# Mutating a minibinder against an Ericales FBD domain-containing protein

The target is an FBD domain-containing protein from Ericales, possibly a single domain of it.

Target sequence: MVPIFVSLLYWQKLKIFEARISPDVGCLVISQLADWCKNMTEIRLHGSVLMEREVTCLVEGLSGLKILDVCESTLSCAALGIMLDGRLKCVREINVLHCKFVGNNGEDARADYLDFRVFRDEMLEKACGMKSLKKFVHCLEGTCLHCKNRSSENK

Starting binder sequence: MFVIEKERKSNNGIIVRVYDDEKEPVAIAYFDEEKGSLRIIFDPSVDDELVLEALDEIFEYVEE

Structure prediction before any mutation:
Amino acid sequence: MVPIFVSLLYWQKLKIFEARISPDVGCLVISQLADWCKNMTEIRLHGSVLMEREVTCLVEGLSGLKILDVCESTLSCAALGIMLDGRLKCVREINVLHCKFVGNNGEDARADYLDFRVFRDEMLEKACGMKSLKKFVHCLEGTCLHCKNRSSENK
Amino acid sequence: MFVIEKERKSNNGIIVRVYDDEKEPVAIAYFDEEKGSLRIIFDPSVDDELVLEALDEIFEYVEE
């Protein structure tokens, strides 16, 4: 591992981290923040790719987070389930607006209408079950123009 | 090899600018010491290997 975060020993004061991080860097960055930035309350990773591994690092290592904002990112469906499984005991806001959701096979979760409805309903139910969560920002309904335009451009 | 410029913009604000050896921008980081807030913006053309190297440089120079 590269000594990317050696100076993080001095970052005990870091509370808010915001960056746009590529897929291969995400778990490394999250792990280092979790190891060294114990007072972290807010993470914003816009336009990132977050799979089960990255999100597991988040919920296990930064369980004191109050705000998790990953808008315009690519998320696995399982990763969203992990975000909402209750391990983030202090989280007040989760933002997944305009995210692309991918299934187990890497397929766009929005491609199958019935399967996506099941996924949507499950995630909304999990979010409602989180007592600390006051704000869940999303476009899981099938009417988001931003997400529809993204699908057209990719195809 | 990166070229790093560090500048104090206010009582609590530090800006770190990262350039490659061709003087092309790689990243800019805004650190707010009072809030404990670090915001990093990478140039869209920077690939993953450069992101990791730039992160290391930014953290090394954003101190105290």

However plausible they look, the structures and binding effects described here are computed predictions, not measurements.

## 1. Position 31

We begin with leucine in place of Phe31, on the binder's third strand, and the prediction is essentially unchanged. Both side chains pack against target Trp11, and binder Leu52 picks up target Leu28. An aliphatic group apparently serves here about as well as a ring. The starting design remains the baseline.

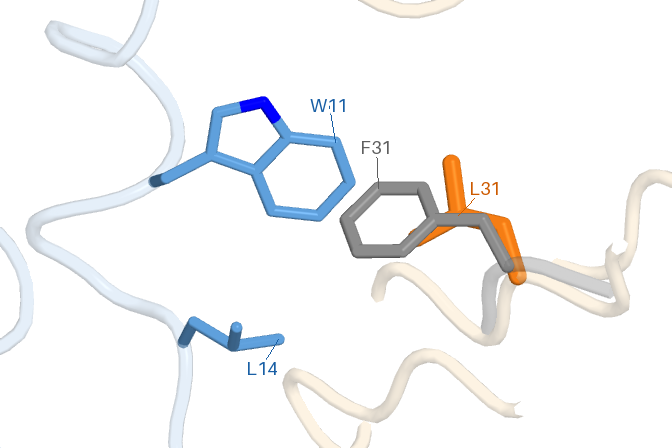
Leucine in place of Phe31 near target Trp11 and Leu14, with the old side chain gray, the new one orange and target residues blue. These views use one predicted model apiece and draw its polar contacts as dashes; the text goes by what most predictions agree on, which may be fewer bonds.

## 2. Positions 37 and 59

With aspartate in place of Ser37 and tyrosine in place of Phe59, the design ranks worse. In the baseline, Ser37 on the fourth strand rests against target Ile16, while Phe59 on the helix meets target Phe5, Leu8 and Trp11. The variant cannot be placed reliably, so its contacts are unknown. Either a charge or a hydroxyl could be costly against these nonpolar partners. Neither mutation is kept.

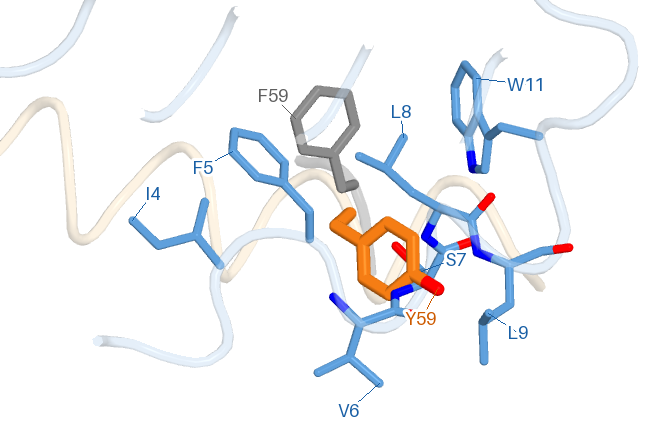
Tyrosine in place of Phe59, overlaid on the earlier pose, with target residues including Phe5, Leu8 and Trp11.

## 3. Positions 48 and 52

This round puts leucine in place of Asp48 and tyrosine in place of Leu52, both on the helix. The predicted effect is negative. Position 48 trades a hydrogen bond to target Ser22 for packing on Val25, Leu28 and Val29, and position 52 leaves target Ile4 and Val25 for Trp11 and Gln32.

The binder shifts, and its Gly36 loses backbone hydrogen bonds to target Lys15 and Ile16. The new packing probably fails to repay that loss of strand pairing, and the baseline stands.

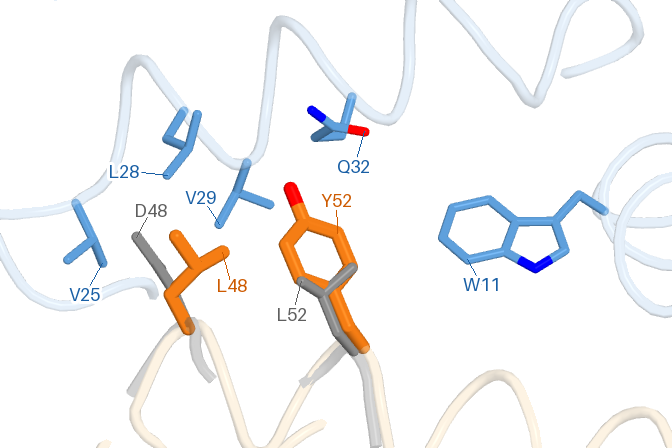
Leucine and tyrosine in place of Asp48 and Leu52, with the old binder overlaid on the new pose near target Trp11, Val25, Leu28, Val29 and Gln32.

## 4. Position 63

Alanine in place of Glu63, near the binder's C-terminus, comes out far ahead in the prediction. The glutamate makes no consistent contact, whereas the alanine packs on target Trp11. Further along the helix, Asp56 gains target Phe5 and Leu52 loses target Ile4. A methyl group likely sits against the indole more comfortably than a carboxylate that needs to stay solvated. This becomes the baseline.

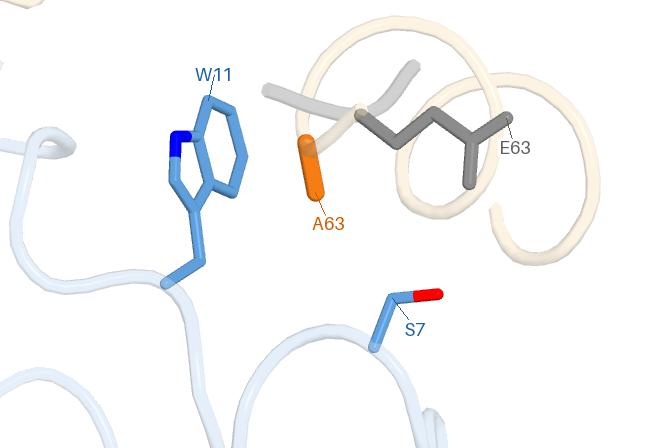
Alanine in place of Glu63, with target Ser7 and Trp11.

## 5. Positions 37 and 51

Next come alanine in place of Ser37 and glutamine in place of Val51, and the design ranks better. Ala37 keeps the contact with target Ile16. On the helix, Val51 touches only target Val25; glutamine retains that, adds Ile21, and hydrogen-bonds to Ser22, including its backbone. A long side chain with a polar tip seems suited to this mixed surface, though its contribution cannot be separated from the alanine's. Both are carried forward.

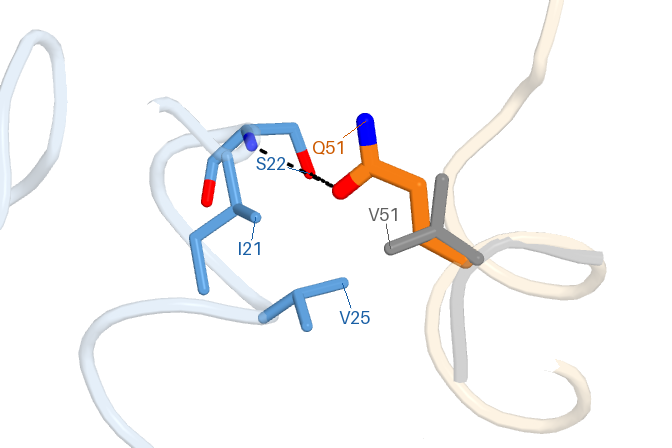
Glutamine in place of Val51, with target Ile21, Ser22 and Val25.

## 6. Position 59

Methionine in place of Phe59 has a negative predicted effect. The ring now reaches target Phe5, Leu8, Trp11 and Phe17, but methionine holds only Trp11. Binder Leu38 also loses target Trp11, and Gln51 loses target Ile21 and a hydrogen bond to Ser22. A slim, flexible chain seems unable to fill this aromatic pocket, so Phe59 stays.

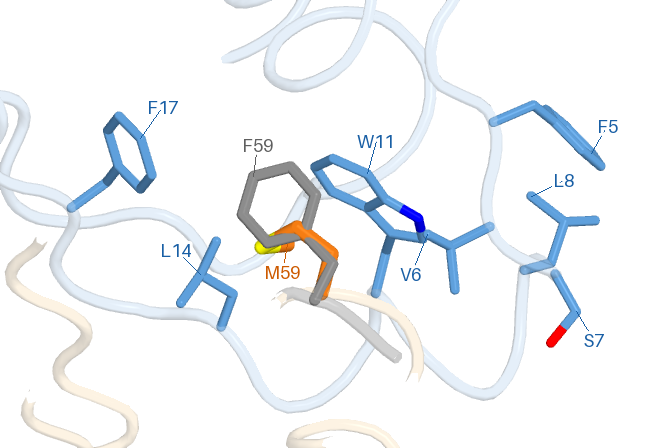
Methionine in place of Phe59, with target residues including Phe5, Leu8, Trp11 and Phe17.

## 7. Positions 31 and 40

Histidine in place of Phe31, together with asparagine in place of Ile40, ranks far worse. His31 leaves target Trp11 to pack and hydrogen-bond with Tyr10. Asn40, on the fourth strand, keeps the backbone pairing with target Glu18 and adds a bond to that backbone, but gives up Phe17. Binder Gln51 also loses target Val25 and a Ser22 bond. The new hydrogen bonds appear to be poor compensation for the lost nonpolar packing, and both mutations are dropped.

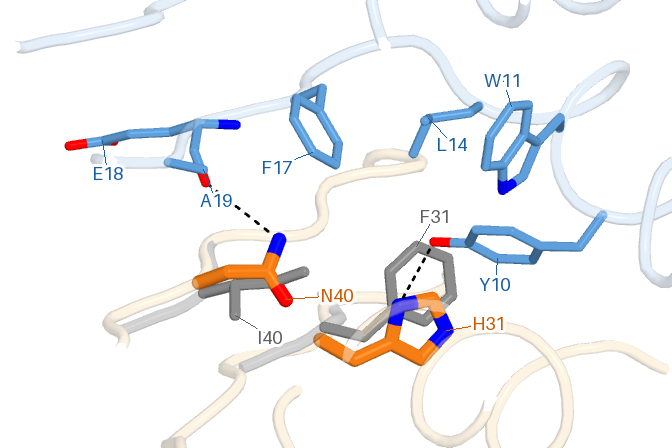
Asparagine in place of Ile40 and histidine in place of Phe31, with target residues including Tyr10, Trp11, Phe17 and Glu18.

## 8. Positions 48 and 59

Pairing serine in place of Asp48 with methionine in place of Phe59 leaves the design behind in the prediction. Ser48 only grazes target Ser22, Asp24 and Val25, and Met59 again retains just target Trp11. Binder Gln51 slips off target Ile21 and Val25. Given round 6, the methionine alone could account for the result. The baseline holds.

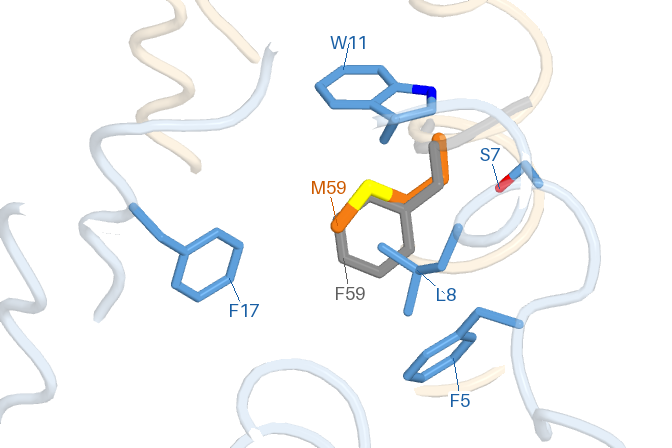
Methionine in place of Phe59, with target Phe5, Ser7, Leu8, Trp11 and Phe17.

## 9. Positions 36 and 56

With glutamine in place of Gly36 and arginine in place of Asp56, the ranking is about level. Gln36, on the fourth strand, preserves the backbone bonds to target Lys15 and Ile16 and lays its side chain along Lys13, Leu14 and Lys15. On the helix, position 56 loses target Phe5 and just brushes Ile4, while Gln51 loses target Val25. Gains and losses may cancel, and the pair is not adopted.

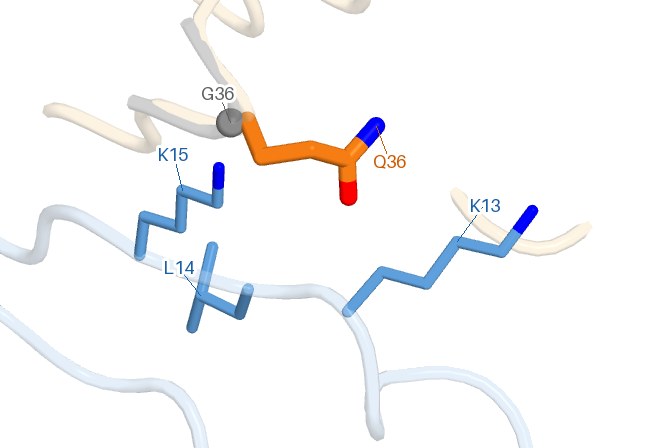
Glutamine in place of Gly36, with target Lys13, Leu14 and Lys15.

## 10. Positions 36 and 62

Glutamine in place of Gly36 returns, now with alanine in place of Val62, and the predicted effect is positive. Gln36 repeats its contacts, and Ala62, late in the helix, packs on target Trp11 as valine does. As in round 9, binder Phe59 gains a backbone hydrogen bond to target Trp11 and position 56 loses target Phe5.

Glutamine offers surface that glycine lacks, and alanine may let the helix settle closer, but neither is tested alone. Both enter the baseline.

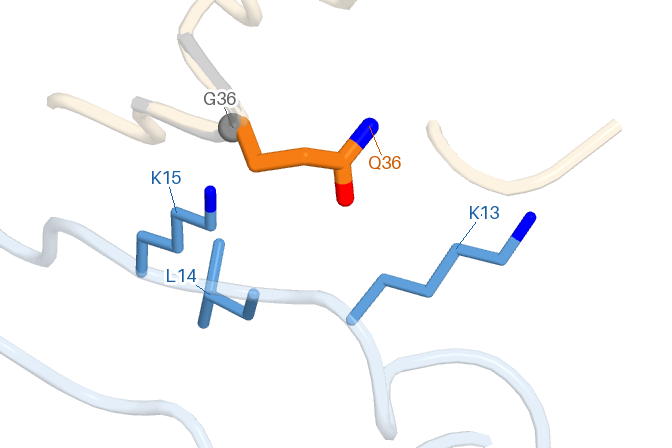
Glutamine in place of Gly36, beside target Lys13, Leu14 and Lys15.

## 11. Positions 56 and 59

The design ranks worse with arginine in place of Asp56 and methionine in place of Phe59. Asp56 is already marginal to the interface, and arginine finds no lasting partner. Met59 keeps its packing and backbone bond with target Trp11 but surrenders Phe5, Leu8 and Phe17. The missing ring is again the likelier cause, and the baseline is retained.

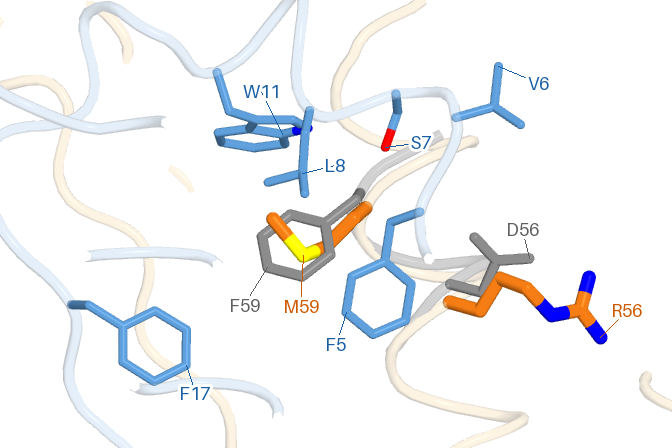
Methionine in place of Phe59 and arginine in place of Asp56, with target residues including Phe5, Leu8, Trp11 and Phe17.

## 12. Position 35

Arginine in place of Lys35, in a binder loop, has a neutral predicted effect. Either residue only skims target Lys15 and Ile16, so exchanging one long cation for another presumably matters little. Lysine stays.

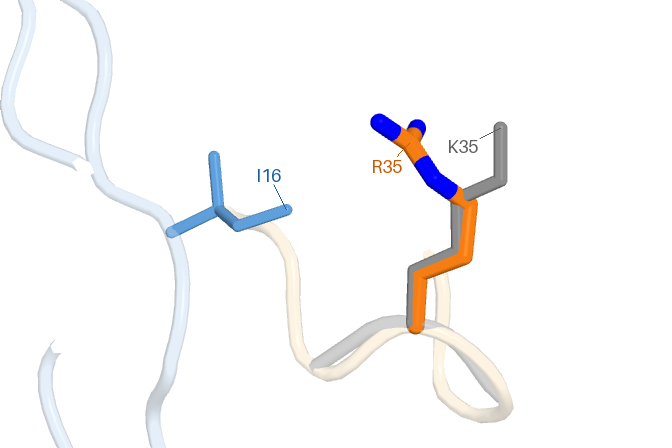
Arginine in place of Lys35, with target Ile16.

## 13. Position 40

Tryptophan in place of Ile40 comes out far behind in the prediction. The backbone still pairs with target Glu18, but the side chain moves from Phe17 to Ala19 and the binder repositions. Despite some new contacts, binder Leu38 loses target Trp11, Leu52 loses target Phe5, and Gln51 loses a bond to target Ser22. The indole is probably too bulky for this site, and Ile40 is kept.

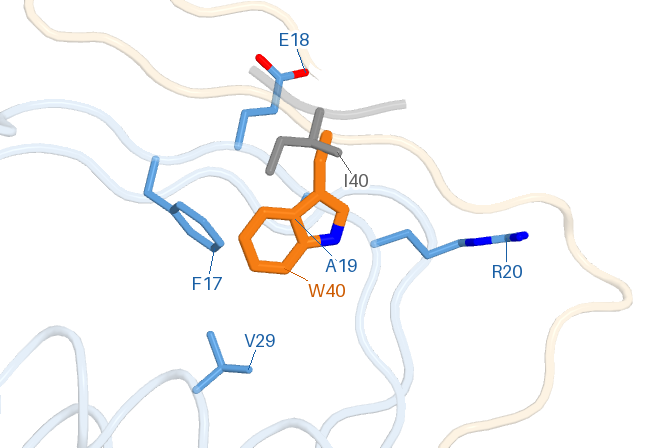
Tryptophan in place of Ile40, with target Phe17, Glu18, Ala19, Arg20 and Val29.

## 14. Position 48

Serine in place of Asp48, this time alone, ranks about the same. The hydrogen bond to target Ser22 and packing on Val25 fade, but so does the proximity of like charges with target Asp24, which may offset them. This supports methionine as the main liability in round 8. The baseline is unchanged.

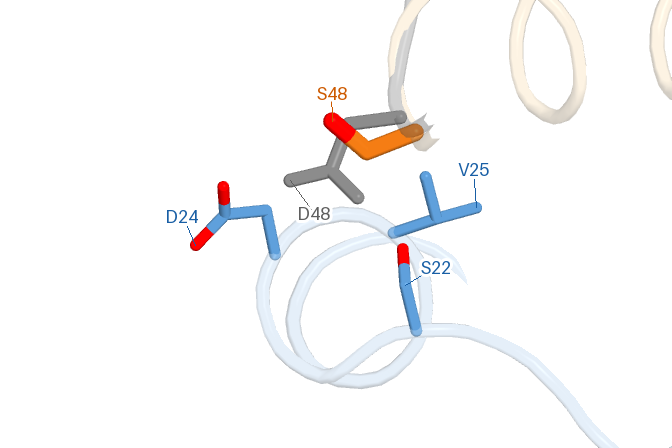
Serine in place of Asp48, with target Ser22, Asp24 and Val25.

## 15. Positions 51 and 62

For serine in place of Gln51 and glutamine in place of Ala62, the predicted effect is negative. Ser51 scarcely reaches target Ser22 and Val25, forfeiting the glutamine's hydrogen bonds and packing. Gln62 still lies against target Trp11. The contacts point toward position 51, although a larger polar group at 62 could contribute. Neither mutation is retained.

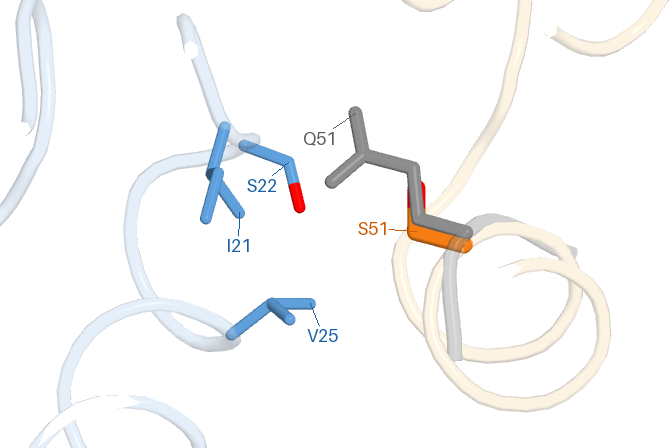
Serine in place of Gln51, with target Ile21, Ser22 and Val25.

## 16. Position 40

Valine in place of Ile40 leaves the prediction roughly where it is. It preserves both the packing on target Phe17 and the backbone pairing with Glu18. Set beside asparagine and tryptophan, this suggests that a compact, beta-branched hydrophobe suits the site. The baseline keeps isoleucine.

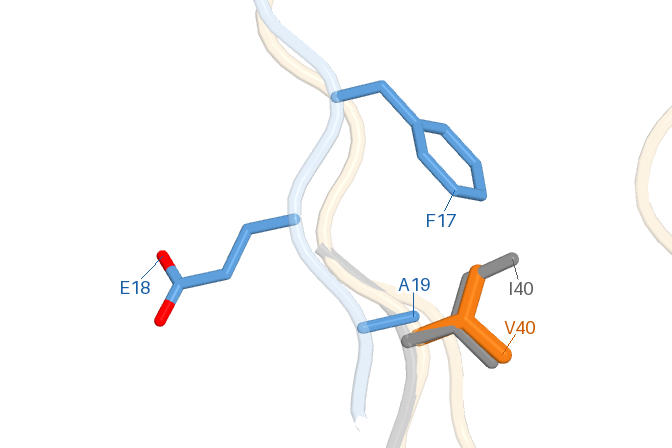
Valine in place of Ile40, with target Phe17, Glu18 and Ala19.

## 17. Position 58

Lysine in place of Ile58, on the helix, ranks far worse. Isoleucine has only a glancing contact with target Trp11, and lysine has no stable one, which hardly explains so large a change. Yet the binder moves: its Asp48 leaves target Ser22 and Val25, while its Phe31 and Leu38 pick up target Leu14. Ile58 may help seat the helix within the binder's own fold, and it stays.

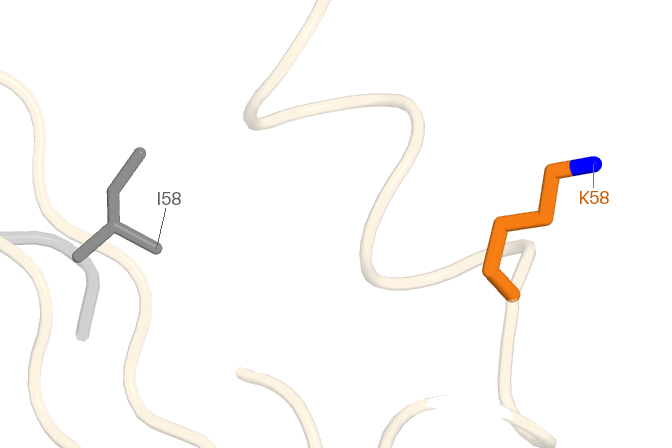
Lysine in place of Ile58, with the old binder overlaid on the new pose and no target residue near enough to draw.

## 18. Positions 31 and 55

Tryptophan in place of Phe31, with glutamine in place of Leu55, has a strongly negative predicted effect. Trp31 keeps target Trp11 and adds Leu14. On the helix, Gln55 abandons target Phe5 and only brushes Val25 and Val29, and binder Leu52 loses target Phe5 too. A polar group in this hydrophobic patch is the likelier problem, but crowding by the tryptophan cannot be excluded. Both are discarded.

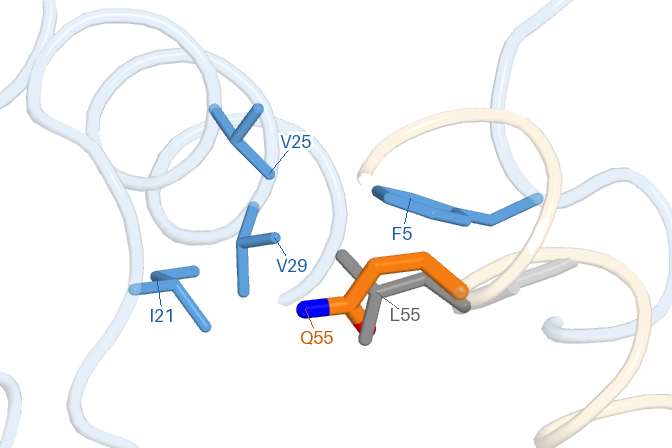
Glutamine in place of Leu55, with target Phe5, Ile21, Val25 and Val29.

## What the target wants from a binder

The best design comes from round 10 and carries Gln36, Ala37, Gln51, Ala62 and Ala63. It ranks far better than the start, with a confidently predicted interface.

Final binder sequence: MFVIEKERKSNNGIIVRVYDDEKEPVAIAYFDEEKQALRIIFDPSVDDELQLEALDEIFEYAAE

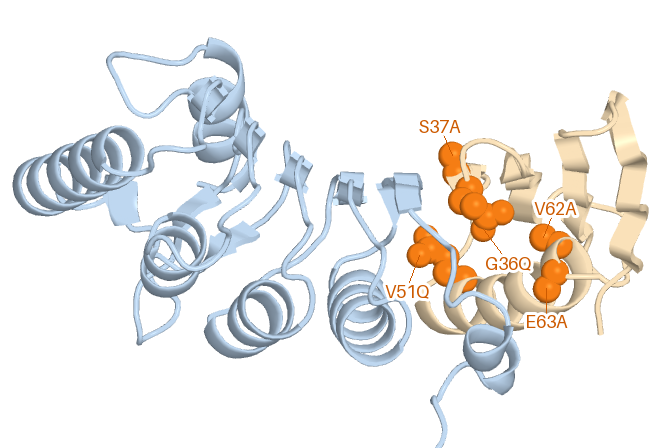
The final complex, with the target pale blue, the binder pale orange and side chains that differ from the start as orange spheres.

The predictions favor a binder strand whose positions 36, 38 and 40 pair with the backbone of target Lys15, Ile16 and Glu18. Leu38 and a compact isoleucine or valine at 40 cover target Phe17, and phenylalanine or leucine at 31 meets target Trp11. Gln36 and Ala37 fit along this edge, though each arrives with a second mutation.

On the helix, the predictions favor Phe59 amid target Phe5, Leu8, Trp11 and Phe17, leucines at 52 and 55 against target Phe5, and alanines at 62 and 63 against target Trp11. Glutamine at 51 has the reach to hydrogen-bond with target Ser22. Lys35 and Asp48 tolerate arginine and serine, respectively.

The clearest things to avoid are glutamate at 63, methionine at 59, tryptophan at 40 and lysine at 58. Polar replacements at 31, 40 and 55 also look unfavorable, although that evidence comes only from paired mutations.